The surface in play, on a DUF3303 domain-containing protein from a Dehalococcoidia bacterium, is an exposed strand edge and the largely hydrophobic face of the helical stretch beside it. An 84-residue minibinder covers it.

Target: MKFVVIAVWDVGKAAEVSKLSDKVDAAPPPGYKVLARYVCLAAPFDGIPSGKGVTILNVEAESAEAIVAAVYPSMLAGVDINVVPVMEIPSGGVSEVEKKMRG

Starting binder: GDEKLEKYLKKHFDEFEIFPLNKDLVLAFAYKKKTGLYKVMIFRRDKKAKEPKYSLVFTLNKEDFEKSKDDFLRTVEKLRKAEQ

The binder's fourth strand pairs with the target's I81 and V83, while its sheet and second helix cover the target from A64 to M75. Every structure and outcome here is a computer prediction, not a lab result. Mutations are always in the binder, and each variant is compared with the reference, the best design so far.

Q: The first variant has R to K at position 44 and L to A at position 60. In the third strand, R44 hydrogen-bonds to the backbone of target M75; in the fourth, L60 touches target P85. Do these mutations hurt predicted binding?

A: Yes, badly, and no reliable complex emerges. Alanine may be too short to reach the proline, though the two effects can't be separated.

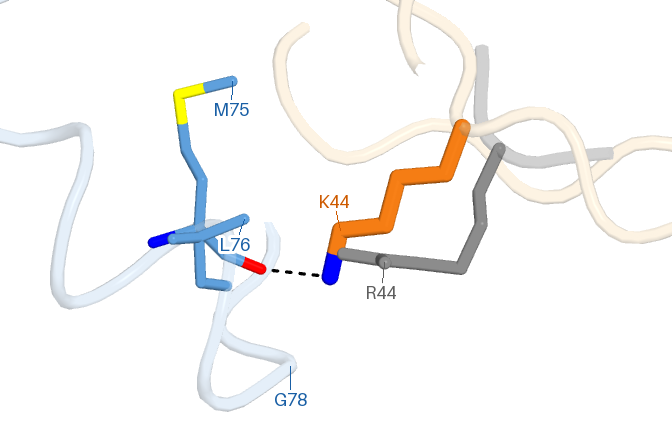
R to K at position 44 near target M75, L76 and G78, with the old side chain gray, the new one orange and the target blue. Each close-up shows one of several predicted models, with close polar atoms joined by dashes; a bond that most other predictions lack is treated as absent in the text.

Q: Next come R to M at position 44 and F to W at position 58. R44 bonds to target M75, and fourth-strand F58 nestles among target I67, V68 and V83. Does stronger predicted binding result?

A: No, it weakens sharply, and the binder's placement becomes uncertain. Methionine's side chain can't donate that hydrogen bond, and tryptophan may crowd the hydrophobic pocket.

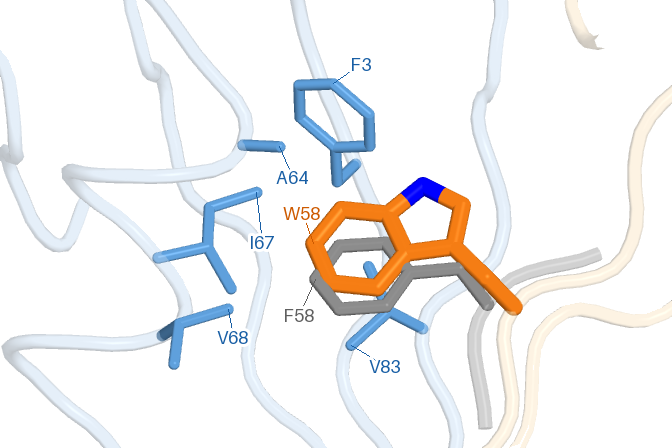
F to W at position 58, with target F3, A64, I67, V68 and V83.

Q: In the second helix, D71 touches target A64 and L79 touches target Y72. Can D to N at position 71, with L to F at position 79, be regarded as beneficial?

A: No, the pair is predicted to be very detrimental. With no dependable structure, the cause is unclear, though losing the aspartate's charge may matter.

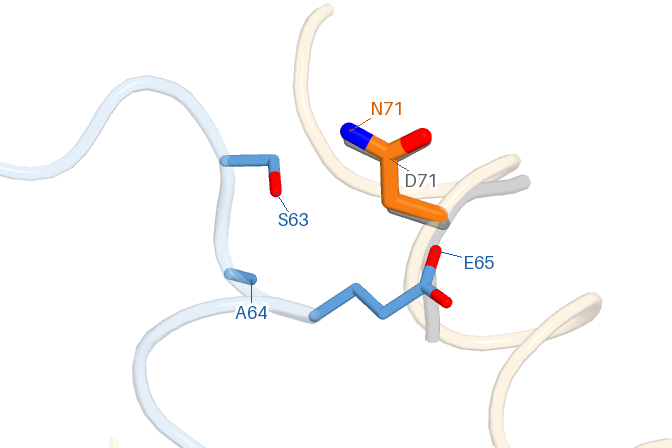
D to N at position 71 beside target S63, A64 and E65.

Q: In that helix, S68 has no consistent contact, T75 meets target V68 and L79 meets target Y72. What's the likely effect of S to T at position 68, T to L at position 75 and L to F at position 79?

A: Likely a large gain in binding, and this becomes the reference. T68 still lacks a regular partner, while L75 and F79 keep their predecessors' contacts. Binder L56, D64 and D71 newly touch target V68, P85 and S63, respectively, although K78 stops resting against target E65. Larger hydrophobic side chains may seat the helix better, but no mutation earns the credit alone.

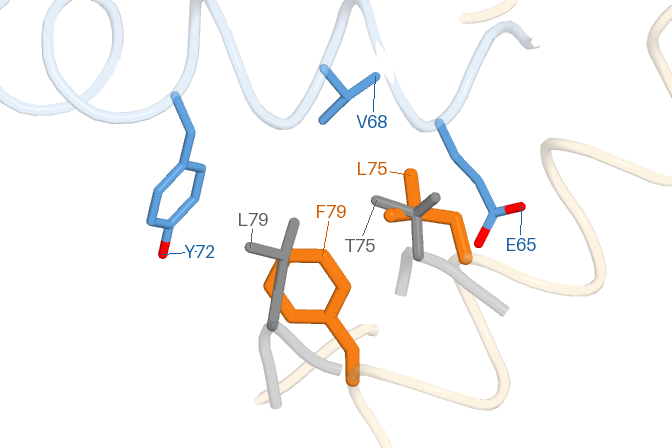
T to L at position 75 and L to F at position 79, facing target E65, V68 and Y72.

Q: In the sheet, L25 touches target Y72 and M75, and I42 touches that same methionine. Would L to W at position 25 and I to Y at position 42 improve on the reference?

A: No, the prediction is a lateral change, and the reference stays. W25 adds a hydrogen bond to target Y72, and Y42 also reaches target V68. Binder L56, V57 and D71 lose contact with target V68, N82 and S63, respectively, so gains and losses may cancel.

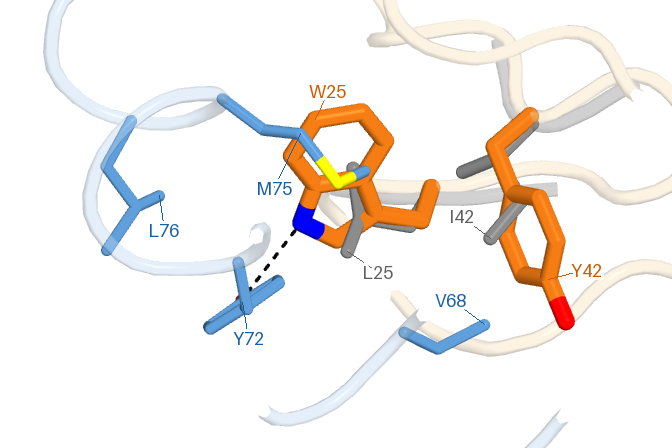
L to W at position 25 and I to Y at position 42, with target V68, Y72, M75 and L76.

Q: R44 now leans on target L76 and bonds to its backbone. In the helix, K67 grazes target M1 and F72 touches target A64. Would dropping the variant with R to Q at position 44, K to R at position 67 and F to I at position 72 mean missing a better binder?

A: No, drop it; predicted binding declines steeply. Q44 bonds to target M75's backbone, and R67 and I72 keep the old contacts. But binder D64 and D71 lose their packing against target P85 and A64, and R74 loses its salt bridge to target E65. The smaller residue at position 72 may let the helix shift.

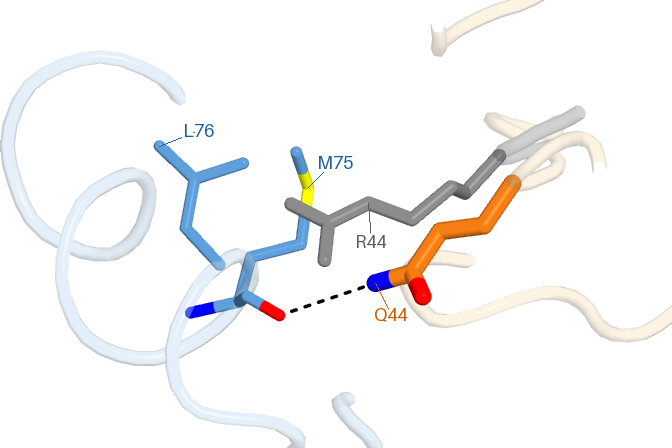
R to Q at position 44 near target M75 and L76.

Q: L25 lies against target Y72 and M75, while the helix's R74 pairs with target E65. Do L to K at position 25 and R to G at position 74 hurt predicted binding?

A: Yes, severely, leaving no credible docked arrangement. Lysine brings charge to a hydrophobic patch, while glycine removes a salt bridge and tends to loosen helices. Either could be responsible.

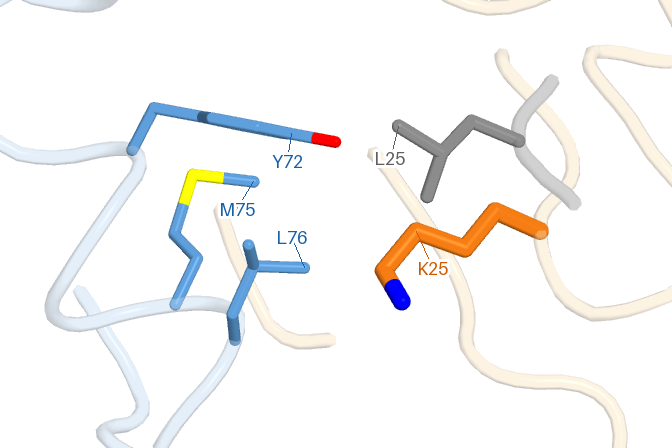
L to K at position 25, with target Y72, M75 and L76.

Q: R44 holds target L76. The backbones of V57 and T59 pair with the target strand at I81 and V83, and V57 also touches target N82. Do R to M at position 44, V to S at position 57 and T to W at position 59 strengthen predicted binding?

A: No, it weakens greatly, and the complex is poorly defined. Valine and threonine branch close to the backbone, which favors strands, so replacing both may unsettle the pairing. Methionine also gives up the arginine's hydrogen bond.

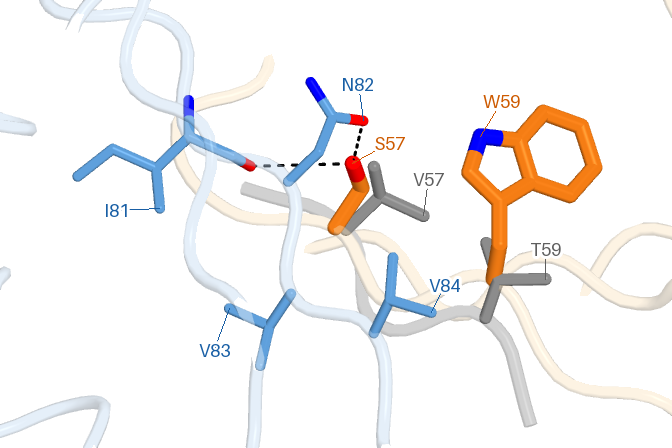
V to S at position 57 and T to W at position 59, along target I81, N82, V83 and V84.

Q: R44 bonds to target L76, loop residue K53 forms a salt bridge with target D80, and L60 touches target P85. Can R to A at position 44, K to Q at position 53 and L to F at position 60 be considered beneficial?

A: No, they are predicted to be detrimental. F60 still meets the proline, but A44 and Q53 find no lasting partners, and binder V57, D64 and D71 lose contacts too. The missing polar links plausibly contribute.

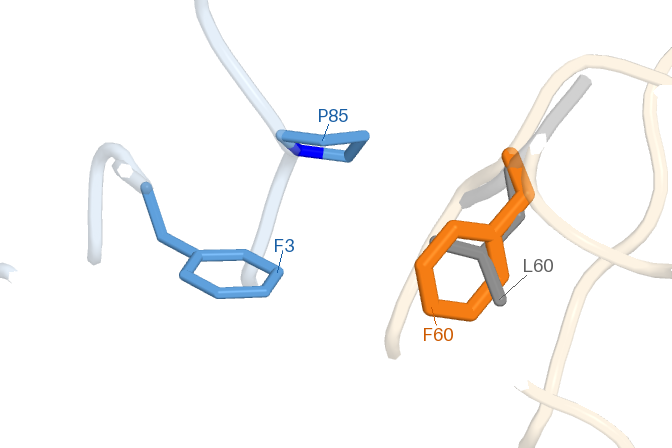
L to F at position 60 near target F3 and P85.

Q: With R44 bonded to target L76 and V57 paired to the target strand beside N82, what's the likely effect of R to L at position 44 and V to Y at position 57?

A: Likely a large loss in binding, with no trustworthy pose. Leucine's side chain can't hydrogen-bond, and tyrosine may be too bulky for this seam.

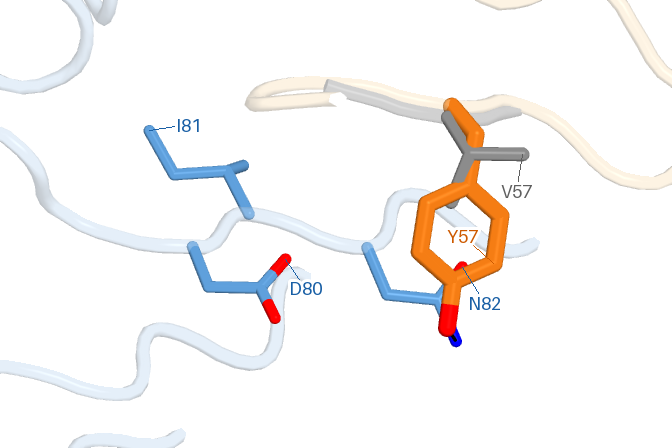
V to Y at position 57, with target D80, I81 and N82.

Q: In the helix, D64 touches target P85 and F79 touches target Y72. Would D to K at position 64 and F to V at position 79 be an improvement?

A: No, a major predicted setback, and the binder finds no settled position. Valine may fall short of the tyrosine, and the charge reversal could add to the cost.

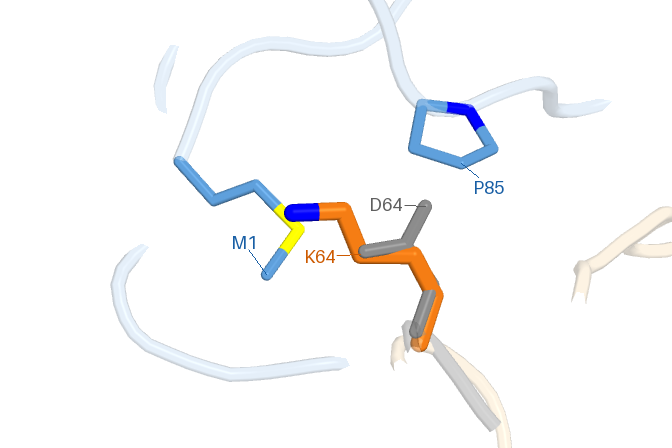
D to K at position 64 near target M1 and P85.

Q: S55's backbone pairs with target I81, D71 touches target S63 and A64 and bonds to the latter's backbone, and K78 forms a salt bridge with target E65. Would discarding S to D at position 55, D to N at position 71 and K to P at position 78 cost us a better binder?

A: No, predicted binding falls a long way, and the modelled complex is unreliable. Proline removes the salt bridge and probably disrupts the helix, while aspartate is a poor strand former. Both variants with N71 fare badly, though neither isolates it.

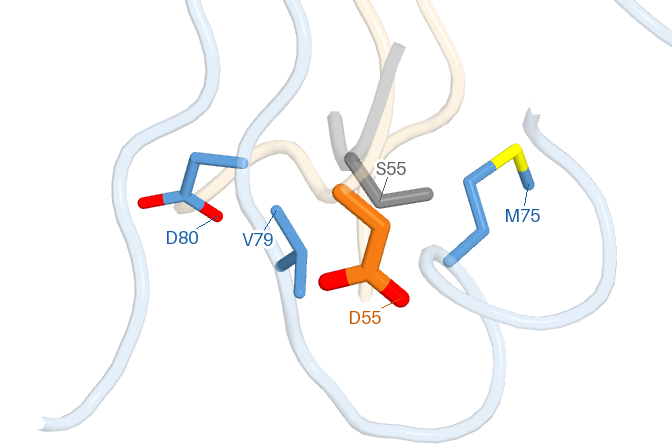
S to D at position 55, with target M75, V79 and D80.

Q: R44 bonds to target L76, and L75 sits against target V68. Do R to K at position 44 and L to V at position 75 hurt predicted binding?

A: No, they help, and this becomes the reference. K44 bonds to target M75's backbone, V75 touches target E65 as well as V68, and binder T68 now reaches target A64. Compact valine may let the helix sit closer. Lysine is evidently acceptable here, which casts suspicion on the first variant's A60.

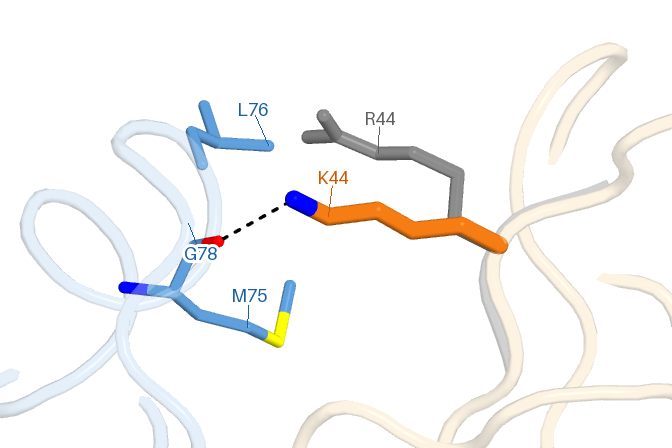
R to K at position 44 beside target M75, L76 and G78.

Q: Loop residue Y54 brushes target D80, L60 touches target P85 and F79 touches target Y72. Do Y to M at position 54, L to I at position 60 and F to S at position 79 bring stronger predicted binding?

A: No, it is much weaker, with no convincing fit. Small, polar serine probably leaves the target's tyrosine uncovered, though the other mutations may contribute.

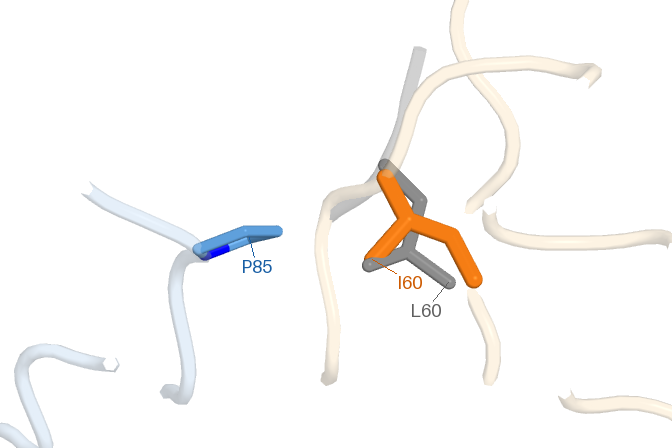
L to I at position 60 beside target P85.

Q: L25 touches target Y72 and M75, and fourth-strand L56 sits among target V68, V71, M75 and I81. Can L to I at position 25 and L to E at position 56 be called beneficial?

A: No, they are predicted to be highly detrimental, and the pose is left in doubt. Burying glutamate's charge in that hydrophobic hollow is the likelier problem.

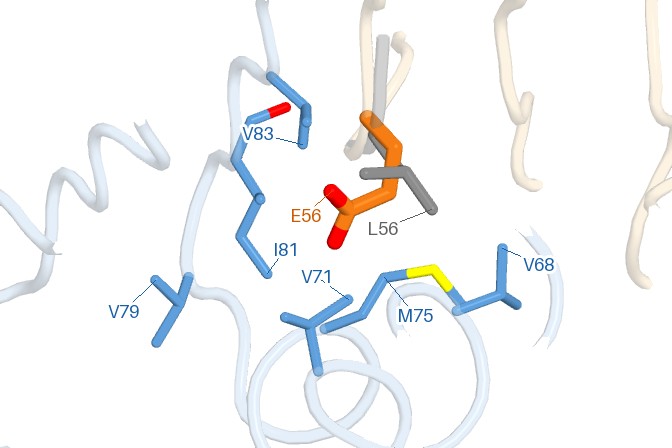
L to E at position 56, laid onto the earlier design's pose, with target V68, V71, M75, V79, I81 and V83.

Q: V57 pairs with the target strand and touches its N82, while F79 covers target Y72. What's the likely effect of V to N at position 57 and F to A at position 79?

A: Likely a large loss in binding. N57 keeps the strand pairing, and both it and binder Y54 gain hydrogen bonds to target N82. However, A79 has no stable contact, and K44 loses its bond to target M75. The new polar contacts apparently can't make up for these losses.

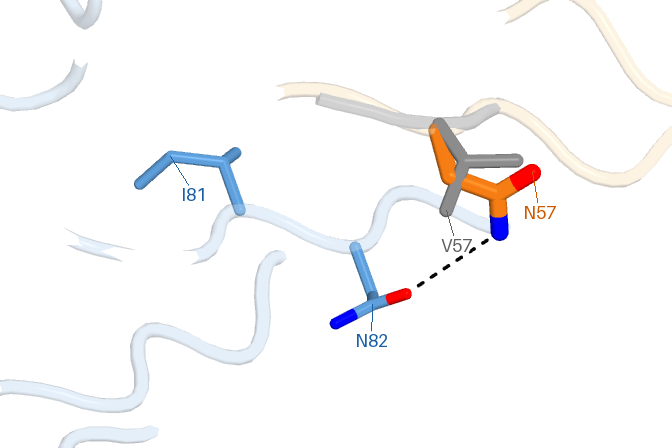
V to N at position 57, with target I81 and N82.

Q: D71 sits against target S63 and A64, and R74 pairs with target E65. Would D to Q at position 71 and R to I at position 74 improve on the reference?

A: No, a large predicted setback. Q71 still touches target S63 and bonds to the A64 backbone, but I74 only skims target E65. Binder L56, V57 and F58 lose contact with target V68, N82 and A64, respectively. Removing the salt bridge may loosen the fit more widely.

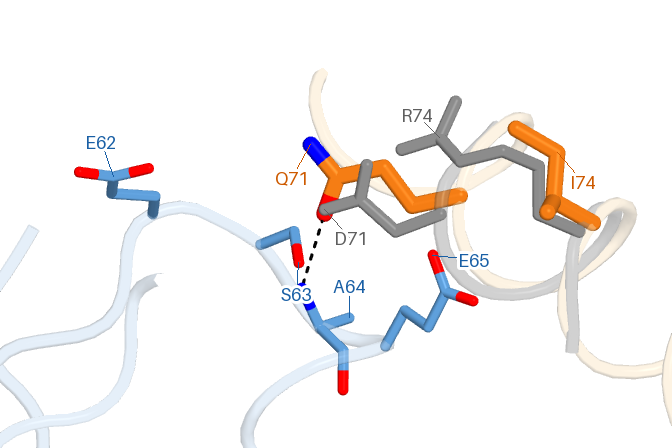
D to Q at position 71 and R to I at position 74, near target E62, S63, A64 and E65.

The best design overall carries K44, T68, V75 and F79. It has a confidently modelled interface and is predicted to bind far better than the start.

Final binder: GDEKLEKYLKKHFDEFEIFPLNKDLVLAFAYKKKTGLYKVMIFKRDKKAKEPKYSLVFTLNKEDFEKTKDDFLRVVEKFRKAEQ

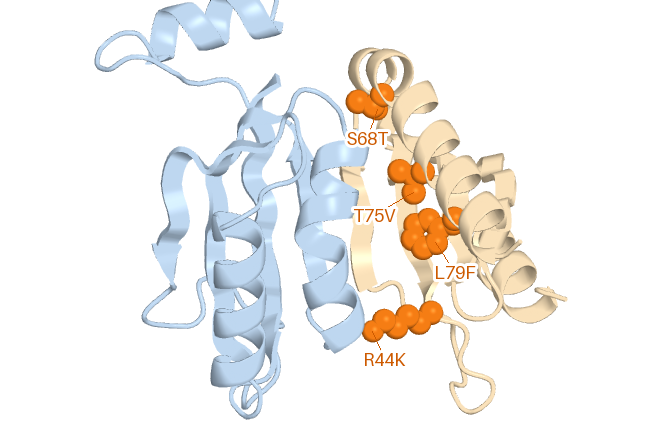
The final complex, with the target pale blue, the binder pale orange and side chains that differ from the start as orange spheres.

So what does this target want? Mutations always came in groups, so single-position lessons are inferences. The predictions favor an intact binder strand at positions 55 to 59, paired with target I81 and V83 and keeping valine at 57. Hydrophobic binder residues fill the space alongside: L56 and F58 between the target's strand and helical face, L60 at its P85, and L25 and I42 at its M75, where aromatic replacements bring no net gain.

On the binder's helix, they favor valine or leucine at 75 against target V68, a large hydrophobic residue at 79 against target Y72, and D71 and F72 at target A64. Around the edge, they favor positive R74 and K78 near target E65, and lysine or arginine at binder position 44 to bond with the target backbone. They disfavor charge at binder positions 25 and 56, small residues at 60 and 79, glycine or proline in the helix, and extra hydrogen bonds that come at the expense of hydrophobic packing.